# Reshaping a nanobody against KdsD

The target is the bacterial arabinose 5-phosphate isomerase KdsD, possibly just one domain of it: MVVSPKDTVYRALQLMAENNVGAVMITEGGRMLGIFTERDYCRKVILMGRSSLNTPIEEIMTRKMITVGPSQPLEECLELMTRYRIRHLPVQDGEKLIGLVSMRDVMTMMISIKEDRIQRLENYILGAEYQH

The starting binder is a 120-residue nanobody: EVQLVESGGGLVQPGGSLRLSCTTSTSKPNPYRMGWYRQAPGKQRELVASIYSTSYTKYADSMKGRFTISRDNARNTVFLEMNNLTTEDTAVYYCNAEFVDSDLDLEDYWGQGTQVTVSS

The two are predicted to dock like this:
Amino acid sequence: MVVSPKDTVYRALQLMAENNVGAVMITEGGRMLGIFTERDYCRKVILMGRSSLNTPIEEIMTRKMITVGPSQPLEECLELMTRYRIRHLPVQDGEKLIGLVSMRDVMTMMISIKEDRIQRLENYILGAEYQH
Amino acid sequence: EVQLVESGGGLVQPGGSLRLSCTTSTSKPNPYRMGWYRQAPGKQRELVASIYSTSYTKYADSMKGRFTISRDNARNTVFLEMNNLTTEDTAVYYCNAEFVDSDLDLEDYWGQGTQVTVSS
Repeated sequence: MVVSPKDTVYRALQLMAENNVGAVMITEGGRMLGIFTERDYCRKVILMGRSSLNTPIEEIMTRKMITVGPSQPLEECLELMTRYRIRHLPVQDGEKLIGLVSMRDVMTMMISIKEDRIQRLENYILGAEYQH
Repeated sequence: EVQLVESGGGLVQPGGSLRLSCTTSTSKPNPYRMGWYRQAPGKQRELVASIYSTSYTKYADSMKGRFTISRDNARNTVFLEMNNLTTEDTAVYYCNAEFVDSDLDLEDYWGQGTQVTVSS
């Protein structure tokens, strides 16, 4: 989920609600400028008495944030998320935003990778998904 | 307040080794990431190596295998072991620490730098 730095906080909240996500990325020309989370809303907008209708998201977004690279191990991603109590990590390759992963996404991918590792071509994951 | 104190720089012959250290003086929790950057005359500052609070390490491709970053959490110190140095490694080496604040913003702190000179 991405928004423009000139979009309002309200617009970002609408997108978060519509897409059932807790964060949006702020981009301009494909370059990541920052992140806005439900945590940012609580701390920087409503508790500070700002209007979500009138505040451009660039004024309150987190600009210099924890990110991970595409080659960083998923276990490292999860450990960072746990240690710093964050639920979303931007994935960057250089200055290019690749995406945004949630803790749920990381956990799901880790389960899939461990099942592939165990199976080594022959043991597919279908049985484990059925058990969920 | 965060203060970074670098040491271990100096003059060394090609093929030699140096160990840089950087001690962090702070009341803040452990940094999210610490690292070494370097800047040669007329060049941009470049990453040499970094180490995360999780102990995950990252190296610039050109330094991999010759340089090793490590840390001593008990002393709030990060080290850079530099082996097989060449004249191209001559630069000012800077220690960097990144802390996570209560708003999950990263706060950068830099040391004053230590000169490493490799010449015969």

Numbering runs sequentially along each chain rather than by an antibody scheme. The target's site has a hydrophobic patch (I66, L80, Y84), a basic side (R39, R43, K44, K64) and an acidic stretch of helix (E76, E79). The binder's CDR1 loop rests on the patch, CDR2 lies along the helix, and CDR3 reaches from the patch to the basic side.

All structures and binding effects here are computed, so they are plausible guesses rather than measurements. Each round makes substitutions in the current lead, the best design so far.

Round 1. With Y52H and D105T present, the binder's hold is predicted to loosen sharply. Y52 in CDR2 only grazes the target's Q72, E76 and L80, while D105 in CDR3 skims K44 and T62 to K64. The variant has no reliable pose to inspect, though losing an acid beside so many basic residues may hurt.

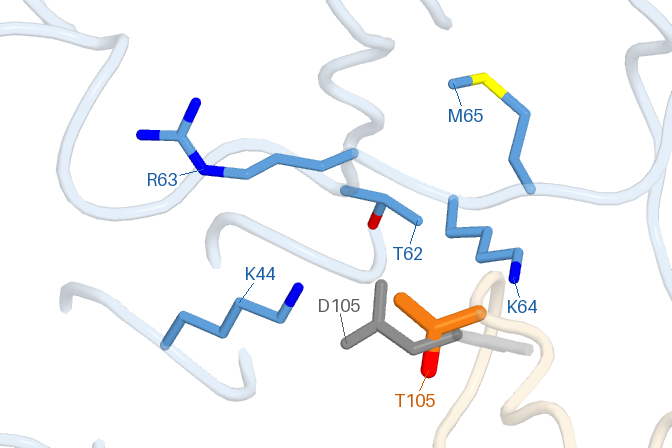
D105T laid onto the earlier pose near the target's K44 and T62 to M65, with the old side chain gray, the new one orange and target residues blue. Dashes in these pictures mark polar contacts in a single prediction; the text goes by what most predictions agree on, which may be fewer bonds.

Round 2. Y32L and Y56A, compared with the current lead, produce far looser predicted binding. Y32 in CDR1 sits against the target's I66, L80 and Y84, and Y56 in CDR2 against Q72, P73 and E76. Removing both rings plausibly strips away too much contact surface, and no dependable pose emerges.

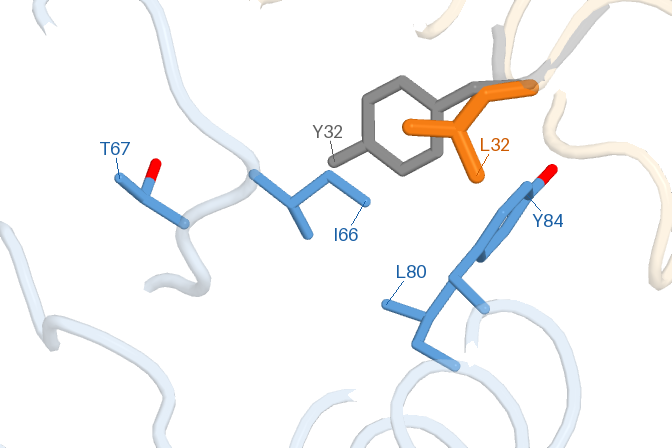
Y32L laid onto the earlier pose, with the target's I66, L80 and Y84.

Round 3. Following K28T and Y52T, the modelled complex is less stable. K28 in CDR1 has no lasting contact, and Y52 merely brushes the target. With the variant's placement uncertain, the contacts offer no explanation.

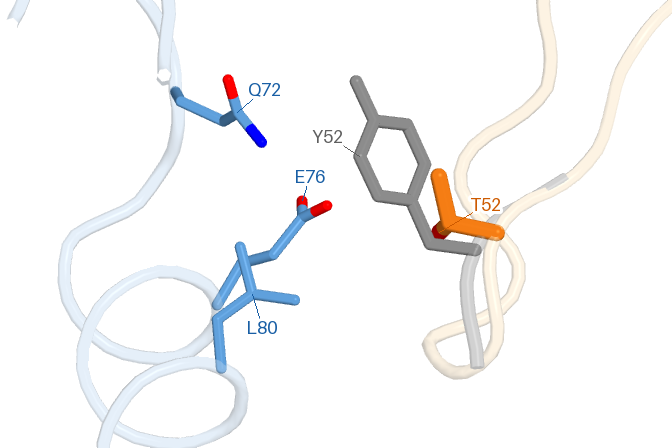
Y52T with the target's Q72, E76 and L80.

Round 4. V100L with S102W gives a large predicted affinity loss. In CDR3, V100 nestles against the target's I66 and Y84, and S102 makes backbone hydrogen bonds to R39 and R43. Both replacements are bulkier and may crowd the loop, but there is no trustworthy pose to check.

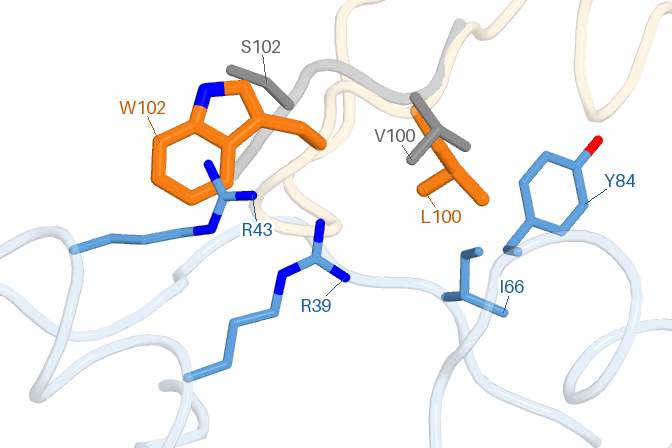
V100L and S102W laid onto the earlier pose, with the target's R39, R43, I66 and Y84.

Round 5. Provided S102D and D105E are present, the hold is expected to tighten. D102 keeps the backbone bonds to the target's R39 and R43 while adding negative charge nearby. E105 reaches further than aspartate, lying against the target's T62 and R63 and hydrogen bonding to the backbone of R63 and K64. Either could help, and the pair becomes part of the current lead.

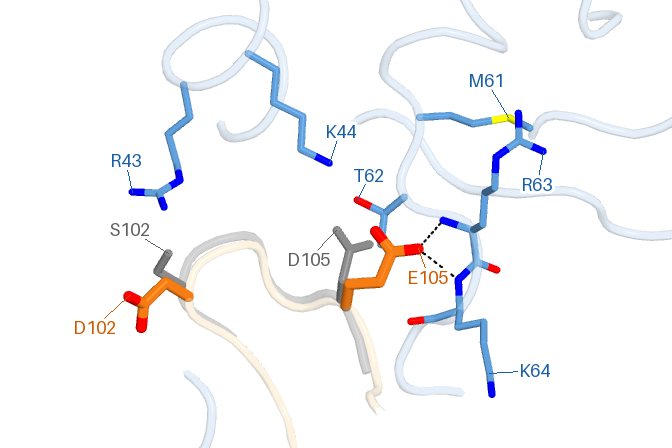
S102D and D105E with the target's R43, K44 and T62 to K64.

Round 6. N30D and Y56R produce much weaker computed binding than the current lead. N30 in CDR1 has no persistent contact, while Y56 loses the ring that lies on the target's Q72, P73 and E76. The pose becomes uncertain, and the two effects cannot be separated.

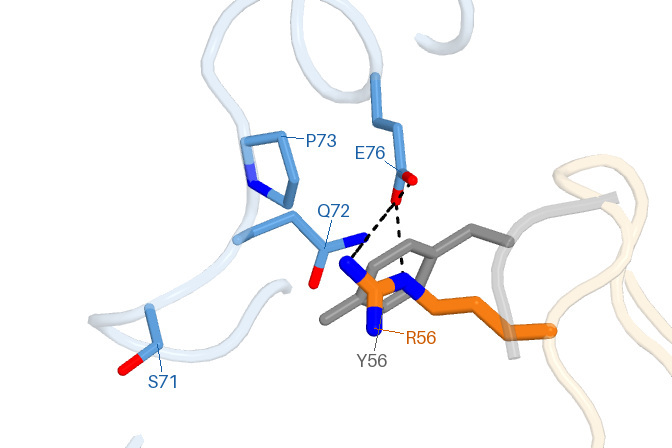
Y56R with the target's Q72, P73 and E76.

Round 7. After Y52W, S53G, T54P and Y56F, the complex is predicted to be far less stable. This CDR2 rewrite removes the hydroxyls of S53 and T54, residues that hydrogen bond to the target's Y84 and E76 respectively. Glycine and proline may also reshape the loop, and no convincing pose remains.

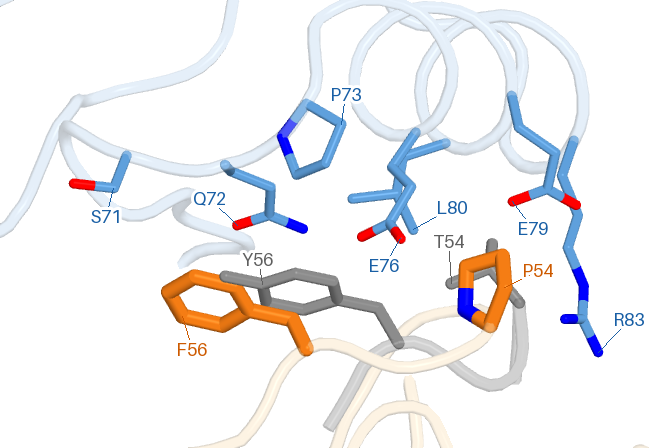
Y56F and T54P with the target's Q72, P73, E76, E79 and L80.

Round 8. D101N with L104R leaves predicted affinity about level. Position 101 makes no stable contact either way. R104 keeps leucine's packing on the target's R39 and I86 and adds hydrogen bonds to the backbone of Y84 and R85, but brings positive charge close to R39. The binder's S53 gains a bond to R83, while D102 and E105 lose contacts. These shifts may cancel, and the current lead stays.

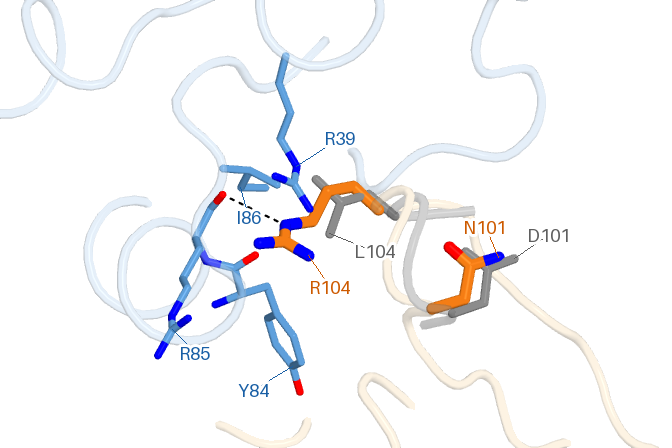
L104R and D101N with the target's R39, Y84, R85 and I86.

Round 9. With Y52I and L104R, the modelled hold loosens greatly. R104 again bonds to the target's backbone near R39, and I52 only grazes L80. CDR2 gives up several contacts: S53 with the target's Y84, T54 with L80, and Y56 with P73. Since L104R was tolerated in round 8, the isoleucine may be unsettling this version of CDR2.

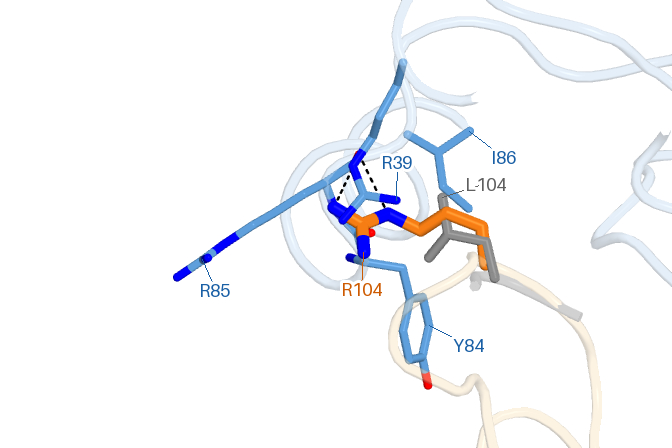
L104R with the target's R39, Y84, R85 and I86.

Round 10. Y52I, Y56R, L104R and E107V produce tighter predicted binding than the current lead. R56 lies against the target's Q72 and forms a salt bridge with E76, while R104 makes its backbone bonds. The binder's P31 and D103 gain backbone bonds to Y84 and T62, though D102 and E105 each lose a contact. Only Y56R and E107V separate this from round 9, and position 107 has no steady contact, so the salt bridge is the likelier explanation. Round 6 suggests that its value depends on the surrounding sequence. All four carry forward.

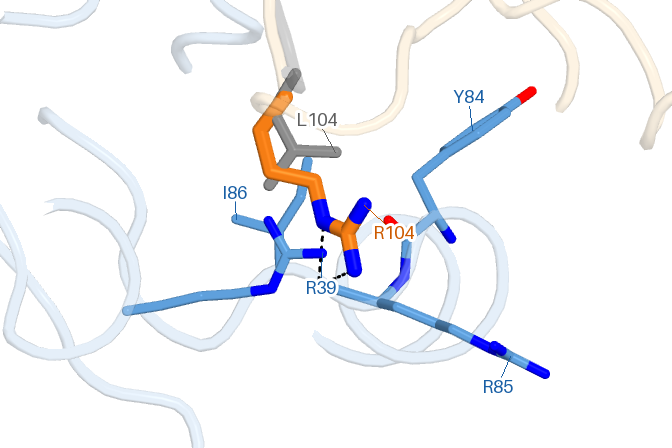
L104R with the target's R39, Y84, R85 and I86.

Round 11. Following R56Y and D101N, the computed complex is far less stable. The restored tyrosine finds no lasting contact, so the salt bridge to the target's E76 goes unreplaced. Hydrogen bonds from the binder's P31, S53 and T54 vanish too. N101 stays clear of the target, which points toward position 56.

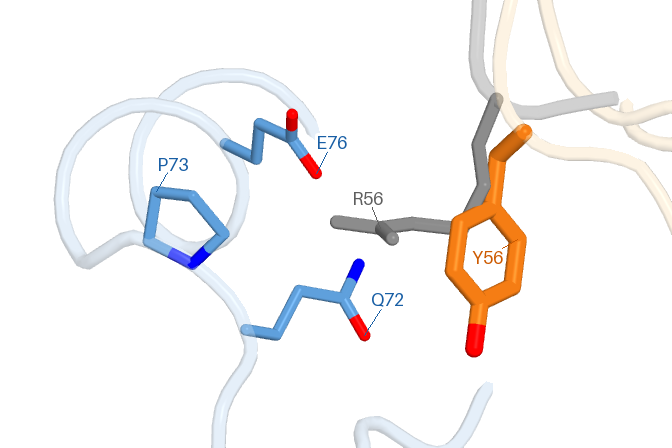
R56Y with the target's Q72, P73 and E76.

Round 12. T54N with R104Y brings a steep predicted affinity loss. T54 bonds to the target's E76 and fits against E79 and L80, while R104 bonds to the backbone of Y84 and R85. The pair disturbs both ends of the interface, and the binder cannot be placed reliably.

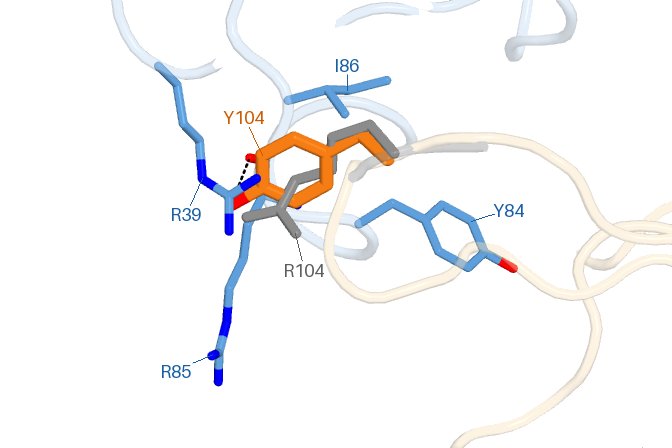
R104Y with the target's R39, Y84, R85 and I86.

Round 13. Given Y32V, S53D, R56S and D103Y, the hold is expected to weaken drastically. The binder loses its ring on the hydrophobic patch, the serine that bonds to the target's Y84, and the charges that pair with E76 and R43. No credible pose results, and no single substitution can be blamed.

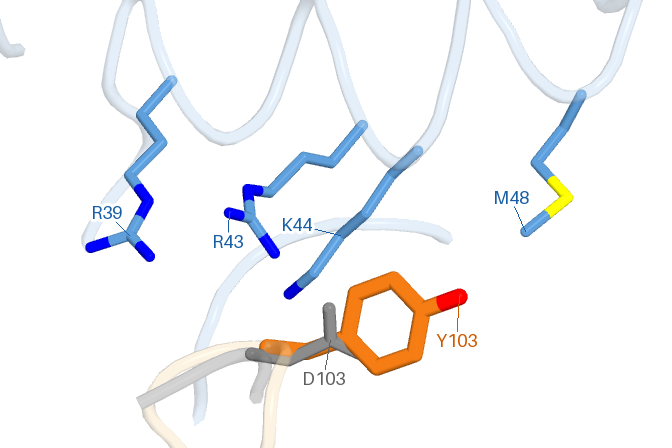
D103Y with the target's R39, R43 and K44.

Round 14. Y32H, T54S, E105Q and D108Y produce far looser modelled binding than the current lead. Histidine offers the patch a smaller, more polar ring, and serine lacks threonine's methyl. Two acids beside the target's K64 also go, including salt-bridging D108. Any of these could matter, as the pose is unresolved.

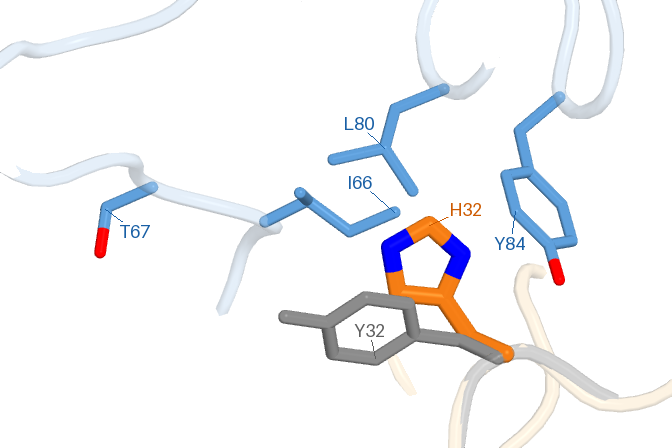
Y32H laid onto the earlier pose, with the target's I66, L80 and Y84.

Round 15. After N30E and R56T, the predicted complex is less stable. E30 forms a salt bridge with the target's R83, replacing the backbone bond N30 now makes to Y84. But T56 has no steady partner, T54 loses E76, and R104 slips off I86. The new ion pair apparently cannot cover those losses.

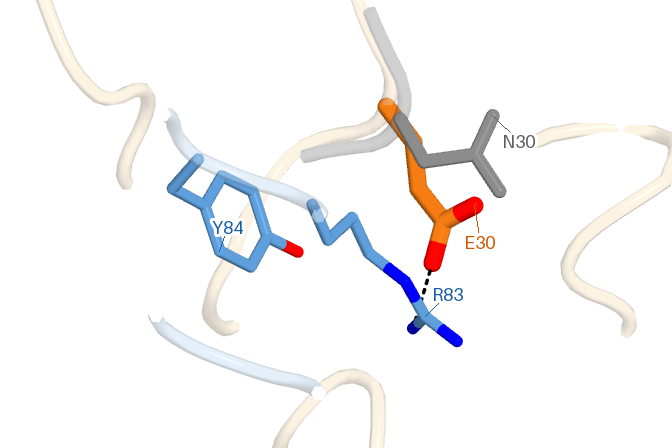
N30E with the target's R83 and Y84.

Round 16. S55G with D101N yields a predicted affinity gain. Neither position contacts the target consistently, before or after, and the binder's D103 even loses its backbone bond to T62. The contacts do not explain this, although glycine might ease the CDR2 turn. Both substitutions join the current lead.

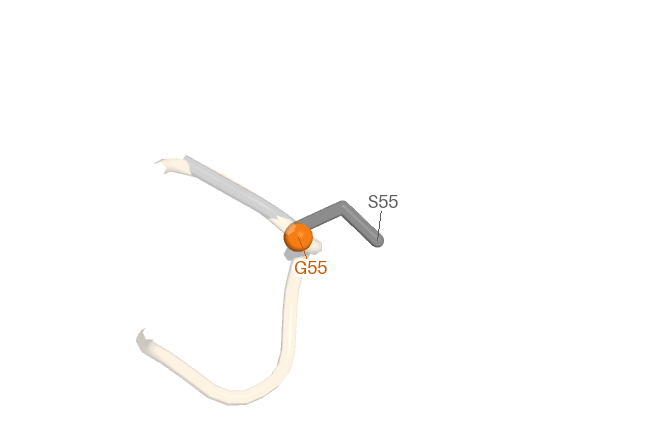
S55G, with no target residue close enough to draw.

Round 17. With R56F and E98D present, the computed hold loosens. Phenylalanine cannot pair with the target's E76, and T54 again loses its bond there. In CDR3, E98 has a salt bridge to the target's K64 that D98 lacks, probably because aspartate is too short.

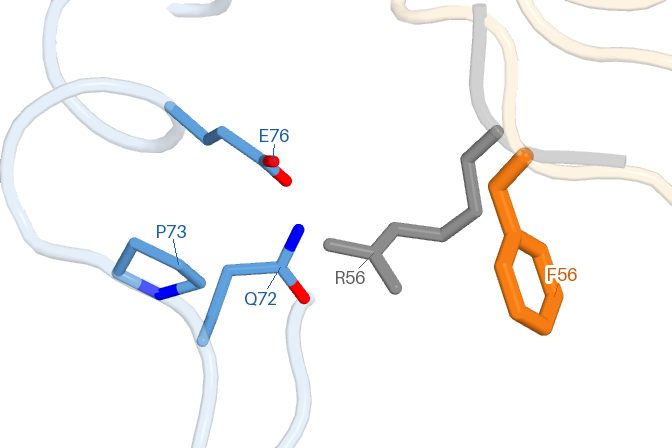
R56F with the target's Q72, P73 and E76.

Round 18. D103Q and R104W produce weaker predicted binding than the current lead. Neutral Q103 still touches the target's K44 but forfeits the R43 salt bridge. W104 lies against R39, R43 and I86, keeping the backbone bond to R85 but not Y84, and D102 loses its bond to R39. Aromatic packing seems not to repay the lost polar contacts.

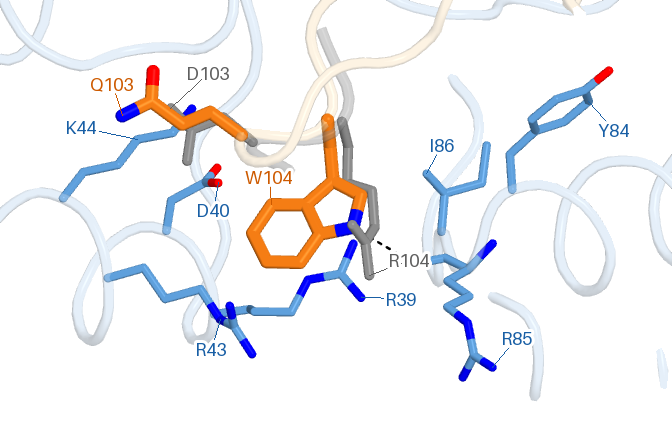
R104W and D103Q with the target's R39, R43, K44, Y84, R85 and I86.

The best design overall comes from round 16: EVQLVESGGGLVQPGGSLRLSCTTSTSKPNPYRMGWYRQAPGKQRELVASIISTGRTKYADSMKGRFTISRDNARNTVFLEMNNLTTEDTAVYYCNAEFVNDDRELVDYWGQGTQVTVSS

It carries Y52I, S55G, Y56R, D101N, S102D, L104R, D105E and E107V. Its predicted binding is far better than the start's, with moderate confidence in the modelled interface.

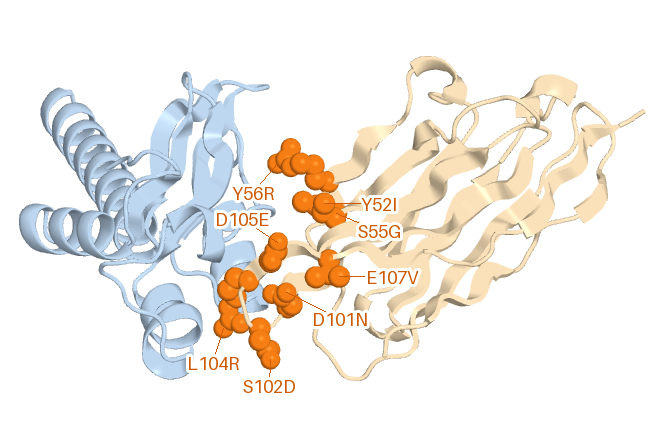
The whole final complex, with the target pale blue, the binder pale orange and side chains that differ from the start as orange spheres.

What does this target want? Substitutions came in groups, so these preferences are inferences. The predictions favor covering its hydrophobic patch with the binder's Y32 and compact V100, while L106 lies along the target's K64 to I66. Along the helix, they favor small hydroxyl side chains at binder positions 53 and 54, plus arginine at 56 to pair with the target's E76, at least alongside the other round 10 substitutions.

On the basic side, they favor an acidic CDR3: D103 for the target's R43, E98 and D108 for K64, and D102 and E105 nearby. The binder's R104 is an accepted exception, perhaps because its backbone bonds offset repulsion from R39. The predictions argue against shrinking Y32, adding bulk at 100 and 102 together, stripping the salt-bridging acids, or replacing R56 once CDR2 leans on it.